Mutating a minibinder against the endonuclease YncB

The target is endonuclease YncB, of the thermonuclease family, from Hyphomicrobiales.

Target sequence: MPQRWLLDVAFRSLIAAAAAITATPAVAEDIVGRVSVVDGDTLEIHGTRVRLWGIDAPESTQLCRGDDSLQYRCGTKAANNLDAFIARRPVTCIPVSLDQYGRIVATCSVDGADLGEWLVRRGLALDWPQYSKRKYSAAQREAEHAQRGMWEGSYVEPWRYRICIRLGGSPGVCSDDTNAHP

Starting binder: QFRRNGLSDDEALEELRRYLRDRNGGRDFSDAFVAAFRRFIDAGFSPEELLRIYDSADEDEIEAFFRRYRRRQQ

In silico complex, binder last:
């Protein structure tokens, strides 16, 4: 176990370093076209999934609480509102990186409107400061001040929801804001 | 820690519940969620590490954590 682990780490480190050195230096081409909305922060363009950079939307199975303390499907609401906003217009995505699953991470826009900013300003997604360097923090403060979307009530951060699911929780348990960090 | 103090399984679970409650604004996690944390502790992770991952927004850190967990289950 320990010796095998050490060999695996060393091997992966060497490969990762070599891959980083040989990574393609060319900027990936913009991706333009009609999209399918997969969920509140994921699009599909030309059969390829694109993750919206710098933001995190509720998962499709995730629930939030409204101002009436009743649960609603906030992940579905985010996806449906994004789809309605796009209104079948062409979306332009500028790739930023690949994630650990090989998925394209991009800044996407429609008619010059940044989709990540639009979602955050509507309270349909959160600024993800670990990756965005707080690019959408002003839009998030606006949404919070105006009590839009998730800010009308309470929610569990989507990254916490995902961890809870991976720990073996159910959507109902993992959406319960009594388990959220204060 | 929860395993090293010589506590019974029930006593260790209650200690974990109190530990988690203290870090959840005084609110209890569900029994199912506490039991999930216990499974990771039994696999050799500390409660502090589990909460750090639970509070993390860094997907690379989270994935590395779950990769370690999967390896310990083999």
């Amino acid at each position: 176990m320990p010796q095998r682990w050490l060999l695996d780490v060393a091997f992966r480190s060497l490969i990762a370093a070599a891959a980083a050195i040989t990574a393609t230096p060319a900027v990936a081409e913009d991706i333009v076209g009609r999209v399918s909305v997969v969920d509140g922060d994921t699009l599909e363009i030309h059969g390829t999934r694109v993750r919206l950079w710098g933001i995190d939307a509720p998962e499709s199975t995730q629930l939030c609480r409204g101002d009436d303390s009743l649960q609603y499907r906030c992940g579905t609401k985010a996806a449906n509102n994004l789809d309605a906003f796009i209104a079948r217009r062409p979306v332009t995505c500028i790739p930023v990186s690949l994630d650990q699953y090989g998925r394209i991470v991009a800044t996407c826009s429609v008619d010059g409107a940044d989709l990540g900013e639009w979602l955050v300003r509507r309270g349909l997604a959160l600024d993800w400061p670990q990756y965005s360097k707080r690019k959408y923090s002003a839009a998030q403060r606006e949404a919070e001040h105006a009590q839009r979307g998730m800010w009308e009530g309470s929610y569990v951060e989507p990254w916490r929801y995902r961890i809870c699911i991976r720990l073996g929780g159910s959507p109902g348990v993992c959406s319960d804001d009594t388990n959220a960090h204060p | 820690q929860f395993r090293r103090n010589g506590l019974s399984d029930d006593e260790a679970l209650e200690e974990l519940r109190r530990y988690l409650r203290d870090r959840n604004g005084g609110r209890d996690f569900s029994d199912a969620f506490v039991a999930a944390f216990r499974r990771f502790i039994d696999a050799g992770f500390s409660p502090e590490e589990l909460l750090r991952i639970y509070d993390s927004a860094d997907e690379d850190e989270i994935e590395a954590f779950f990769r370690r967990y999967r390896r310990r289950q083999q």

Every structure and binding outcome here is computed rather than measured.

Consider the binder mutations F40->W and E59->L. Relative to the running best, our starting design, predicted affinity is lowered. F40, in helix 3, lies against target L167. E59, in helix 5, contacts target W128, makes a backbone hydrogen bond to Y131 and forms a salt bridge with R162. Leucine cannot supply that charge, a plausible cost, but the variant has no reliable pose to check.

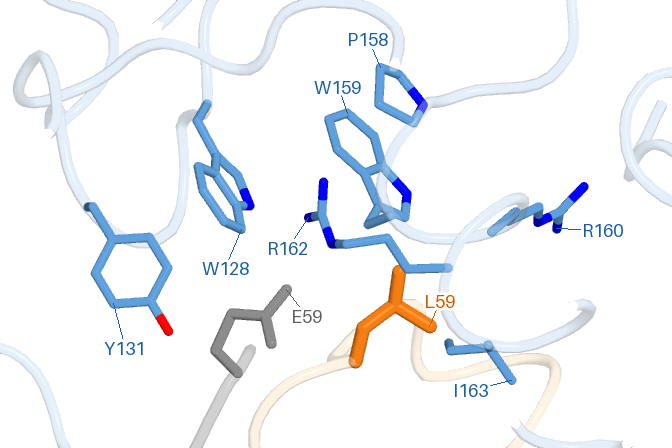
E59->L overlaid on the earlier pose near target W128, Y131 and R162, with the old side chain gray, the new one orange and target residues blue. These views use one predicted model apiece and draw its polar contacts as dashes; the text goes by what most predictions agree on, which may be fewer bonds.

The modelled complex bearing R27->A and D60->L is likely looser than with the running best. Loop residue R27 hydrogen-bonds to the target backbone at T178 and A180, which alanine's side chain cannot do. D60, in helix 5, only grazes target Q100 and Y131. With the variant's placement uncertain, either mutation could be responsible.

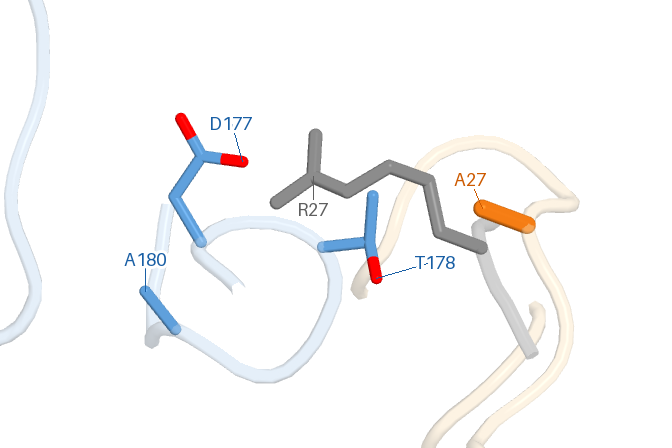
R27->A overlaid on the earlier pose, with target D177, T178 and A180.

The D28->V and F40->M variant is predicted to bind about as tightly as the running best, and is not kept. Loop position 28 skims target T178 before and after, and methionine takes over the hydrophobic contact with target L167. Binder F29 loses its packing on target N179, at no evident net cost.

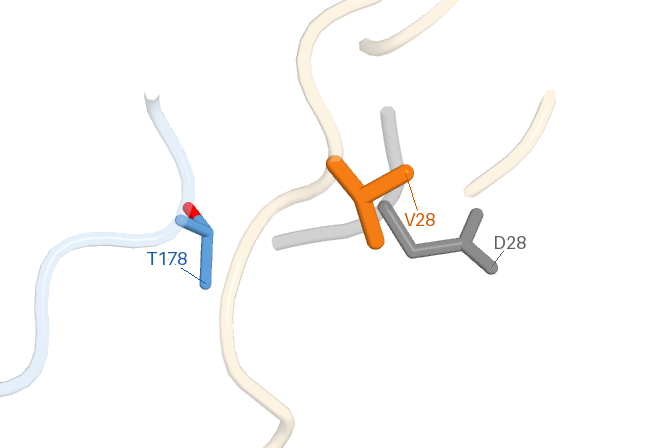
D28->V beside target T178, with the old binder overlaid on the new pose.

Now we compare Y54->S and E59->N with the running best, and predicted binding is worse. Y54, in helix 4, rests on target R160. Serine offers much less surface, and asparagine lacks the charge to pair with target R162. Both losses could matter, though no dependable pose emerges.

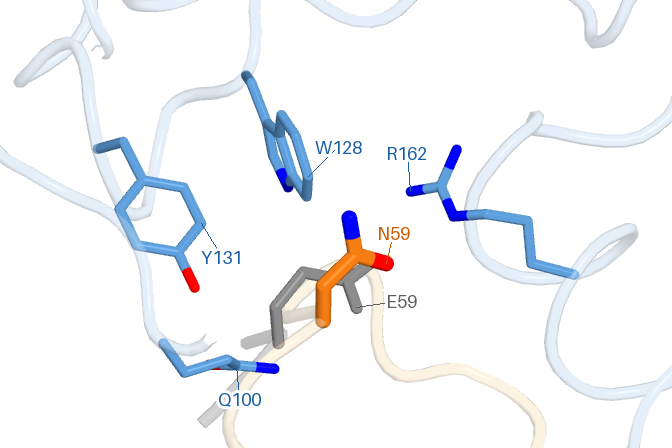
E59->N overlaid on the earlier pose, with target Q100, W128, Y131 and R162.

With F40->P and I53->L, the prediction is a large improvement, and this becomes the running best. Proline keeps the contact with target L167. In helix 4, L53 packs against target I163, which isoleucine hardly reached, so leucine's different branching may fit this hydrophobic spot better. Yet binder F29 loses target N179, and binder A36 and R39 lose their packing and hydrogen bond, respectively, with L167. The contacts do not fully explain so large a gain.

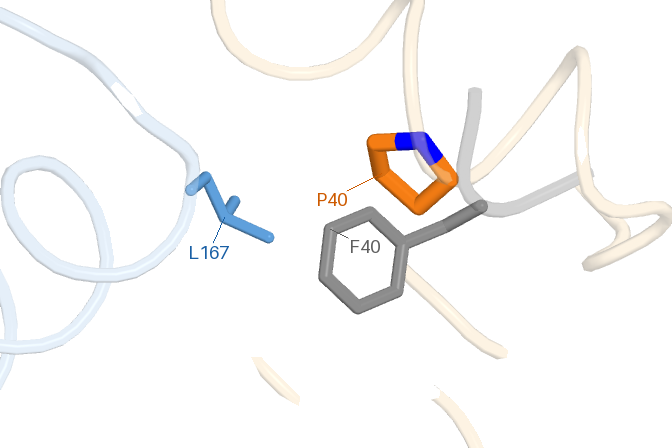
F40->P beside target L167.

Together, N24->H and R70->W weaken predicted binding. Position 24, in helix 2, trades a faint contact with target D177 for one with R160. Tryptophan in helix 5 removes a positive charge near target R166, which sounds helpful, but finds no lasting contact of its own. The contacts leave this decline unexplained.

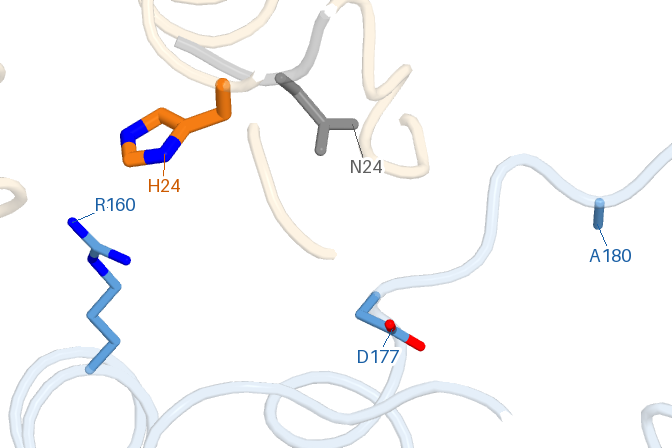
N24->H with target R160, D177 and A180.

Consider A57->M and I62->V. Predicted affinity is raised, and both mutations carry forward. In the loop between helices 4 and 5, position 57 keeps its backbone hydrogen bond to target W128 and its packing on W159, while the longer, flexible methionine also reaches P129 and Q130. The smaller valine still meets target I163. The added surface at 57 may explain the gain, though neither mutation is tested alone.

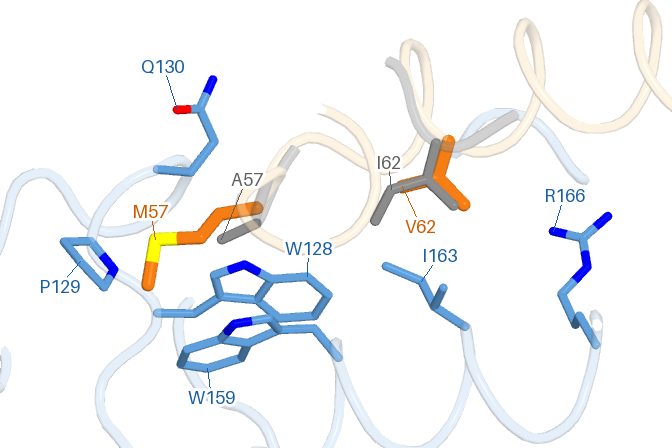
A57->M and I62->V with target W128, P129, Q130, W159 and I163.

The modelled complex bearing R27->Y and A36->Y is likely far looser than with the running best. By now R27 only brushes target T178 and N179, and A36, in helix 3, brushes target C164, L167 and G169. Neither tyrosine holds a steady contact, the binder shifts, and its E63 loses a hydrogen bond to target Y101. Perhaps the rings cannot be accommodated in the old pose.

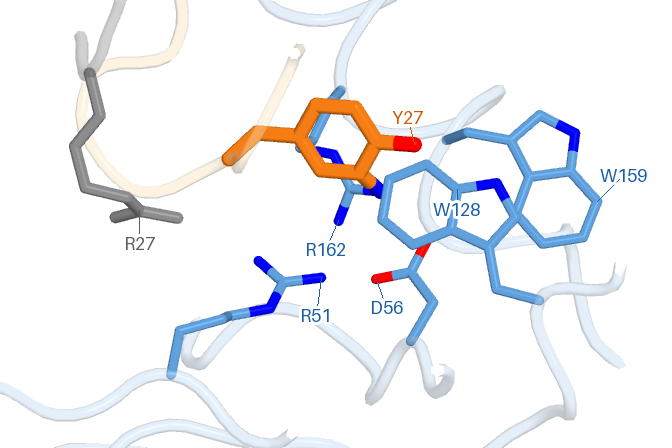
R27->Y with target R51, D56, W128, W159 and R162, and the old binder overlaid on the new pose.

The D28->Y and Y54->W variant is predicted to bind much less tightly than the running best. D28 is marginal, just reaching target T178, whereas Y54 now both packs on target R160 and makes a backbone hydrogen bond to it. The larger tryptophan may fit poorly there, but we have no trustworthy pose.

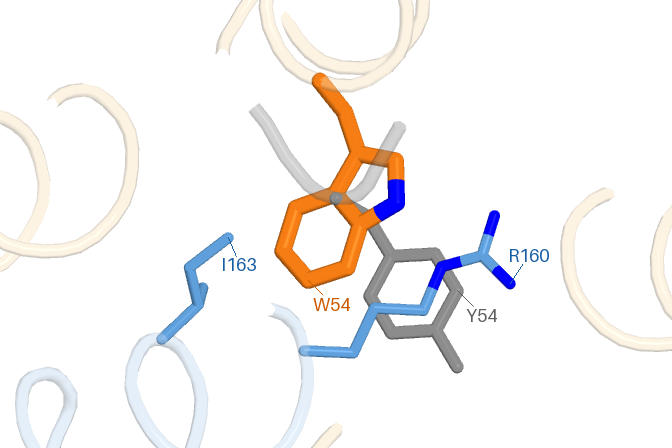
Y54->W overlaid on the earlier pose, with target R160 and I163.

For Y54->L and V62->L, predicted binding is judged far worse than the running best. Leucine at 54 removes the aromatic ring beside target R160, and leucine at 62 adds bulk against target I163. Again the pose is unresolved. Smaller, larger and aliphatic replacements for Y54 have all fared badly, suggesting a particular fit for tyrosine, though each came with a second mutation.

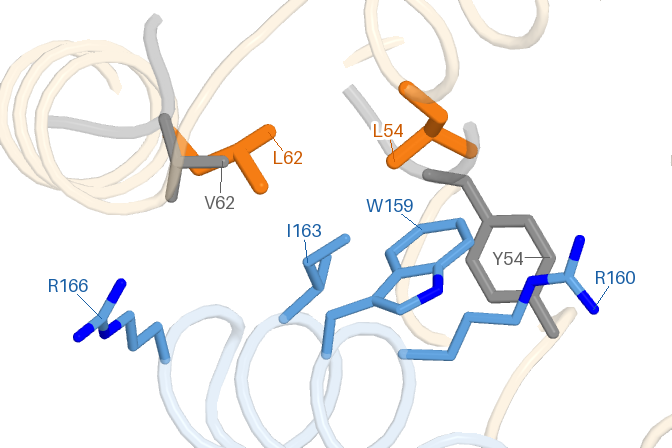
Y54->L and V62->L with target W159, R160, I163 and R166.

With E59->A and D60->S, we get a large predicted regression. Two neighboring negative charges leave helix 5, and the variant cannot be placed with confidence. D60 has only glancing contact with target Q100 and Y131, so the likelier cause is losing E59's salt bridge to target R162 and its packing on W128.

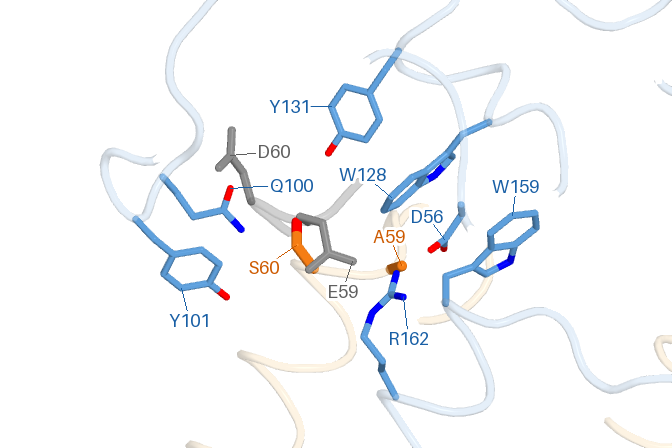
E59->A and D60->S overlaid on the earlier pose, with target Q100, W128, Y131 and R162.

The pair E59->W and F66->W greatly weakens predicted binding. Here we can inspect the contacts. W66, in helix 5, lies on target R166 and L167, as phenylalanine did. W59 packs against target W128, Y131 and R162 and keeps the backbone hydrogen bond, but the salt bridge is gone. Packing apparently cannot replace charge here, a reading consistent with the leucine, asparagine and alanine variants.

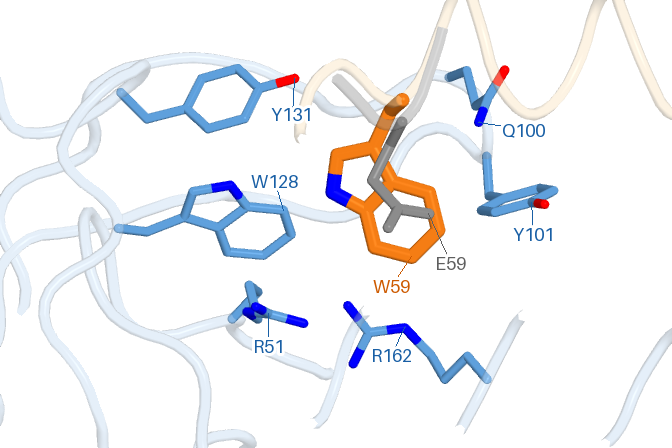
E59->W with target W128, Y131 and R162.

Consider F37->R and D55->N. Predicted affinity is sharply lowered. F37, in helix 3, covers target L167, and D55, in helix 4, forms a salt bridge with target R160. The variant puts a charge at a hydrophobic contact and neutralizes an ion pair. Either could hurt, and no convincing pose is available to separate them.

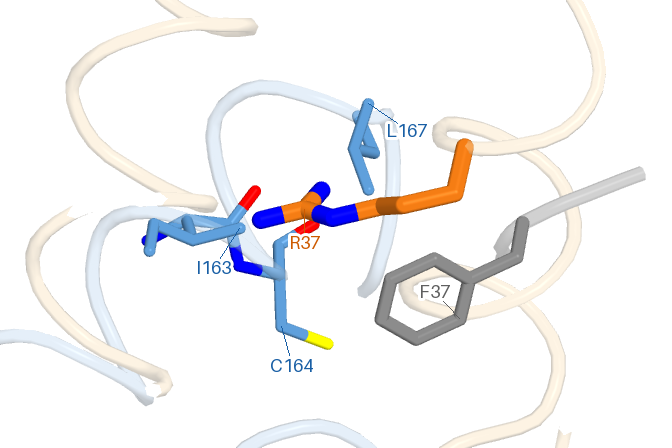
F37->R overlaid on the earlier pose, with target I163, C164 and L167.

The modelled complex bearing F29->V and F33->Y is likely tighter, and it becomes the running best. Loop position 29 stays peripheral, grazing target N179 instead of D176. In helix 3, F33 packed on target C164, V173 and C174. Tyrosine keeps both cysteines, gives up V173 and reaches R160, packing on it and hydrogen-bonding to its backbone, presumably through the new hydroxyl. Binder S30 and A32 also settle onto target D176, with S30 hydrogen-bonding to its backbone. Both mutations may contribute.

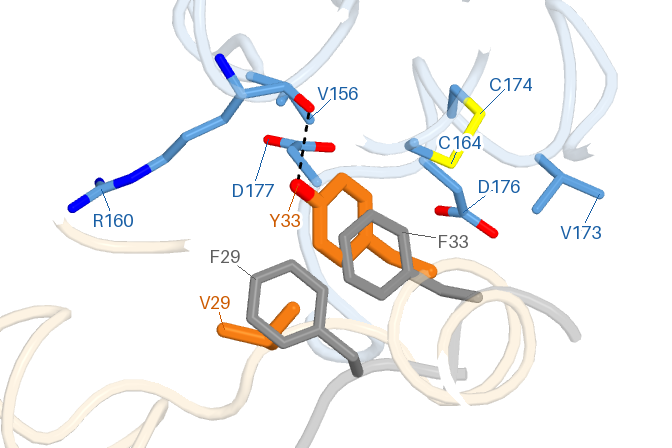
F33->Y and F29->V with target R160, C164, V173, C174 and D176.

The D28->S and A32->Y variant is predicted to bind far less tightly than the running best. D28 scarcely meets target T178, but A32, in helix 3, now sits against target D176. A ring may be too large for that space, although without a credible pose this remains an inference.

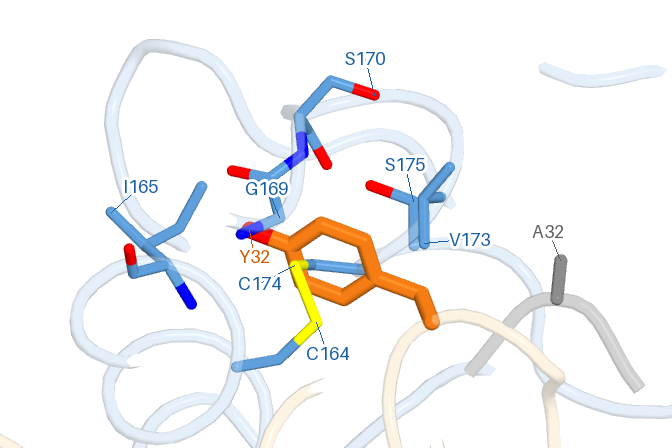
A32->Y overlaid on the earlier pose, with target C164, V173, C174 and S175.

Set against the running best, L53->I and E63->K give worse predicted binding. The restored isoleucine still packs on target I163. In helix 5, E63 had a hydrogen bond to target Y101 and a salt bridge with R166, whereas lysine merely rests on Q100. Binder A32 also loses target D176, and binder R70 is no longer close to R166. The charge reversal is a plausible cause, though undoing L53 may contribute.

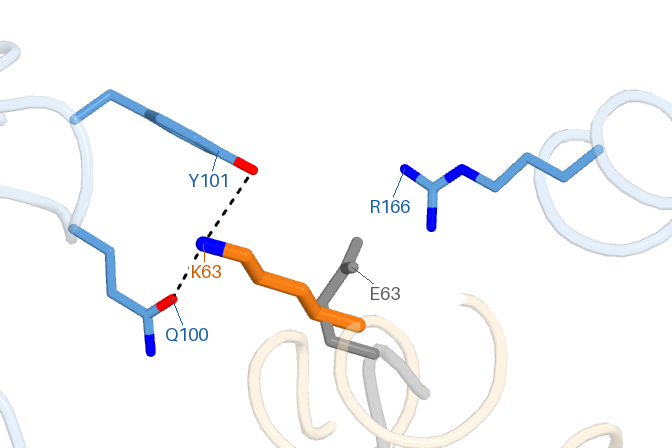
E63->K with target Q100, Y101 and R166.

The best design overall therefore carries F29->V, F33->Y, F40->P, I53->L, A57->M and I62->V. It is predicted to bind far better than the start, with a confidently modelled interface.

Final binder: QFRRNGLSDDEALEELRRYLRDRNGGRDVSDAYVAAFRRPIDAGFSPEELLRLYDSMDEDEVEAFFRRYRRRQQ

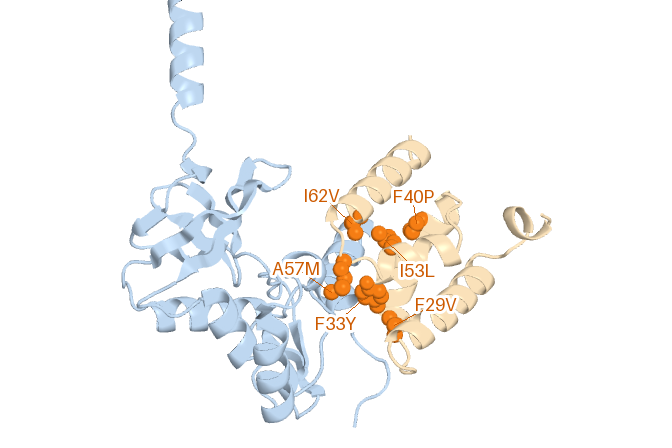
The final complex, with the target pale blue, the binder pale orange and side chains that differ from the start as orange spheres.

So what does this target want? The predictions favor acidic binder residues facing its arginines: D55 for R160, E59 for R162 and E63 for R166. They favor hydrophobic cover for target L167 from binder F37, P40 and F66, and aliphatic side chains, L53 and V62, on target I163. They also favor tyrosines at 33 and 54 around target R160, methionine at 57 against target W128, P129 and W159, and small residues at 30 and 32 beside target D176.

Because the mutations come in pairs, individual preferences remain inferences. Still, the predictions argue against neutralizing or reversing those three acids, replacing Y54, putting a charge at 37, or introducing bulky rings at 32 and 36.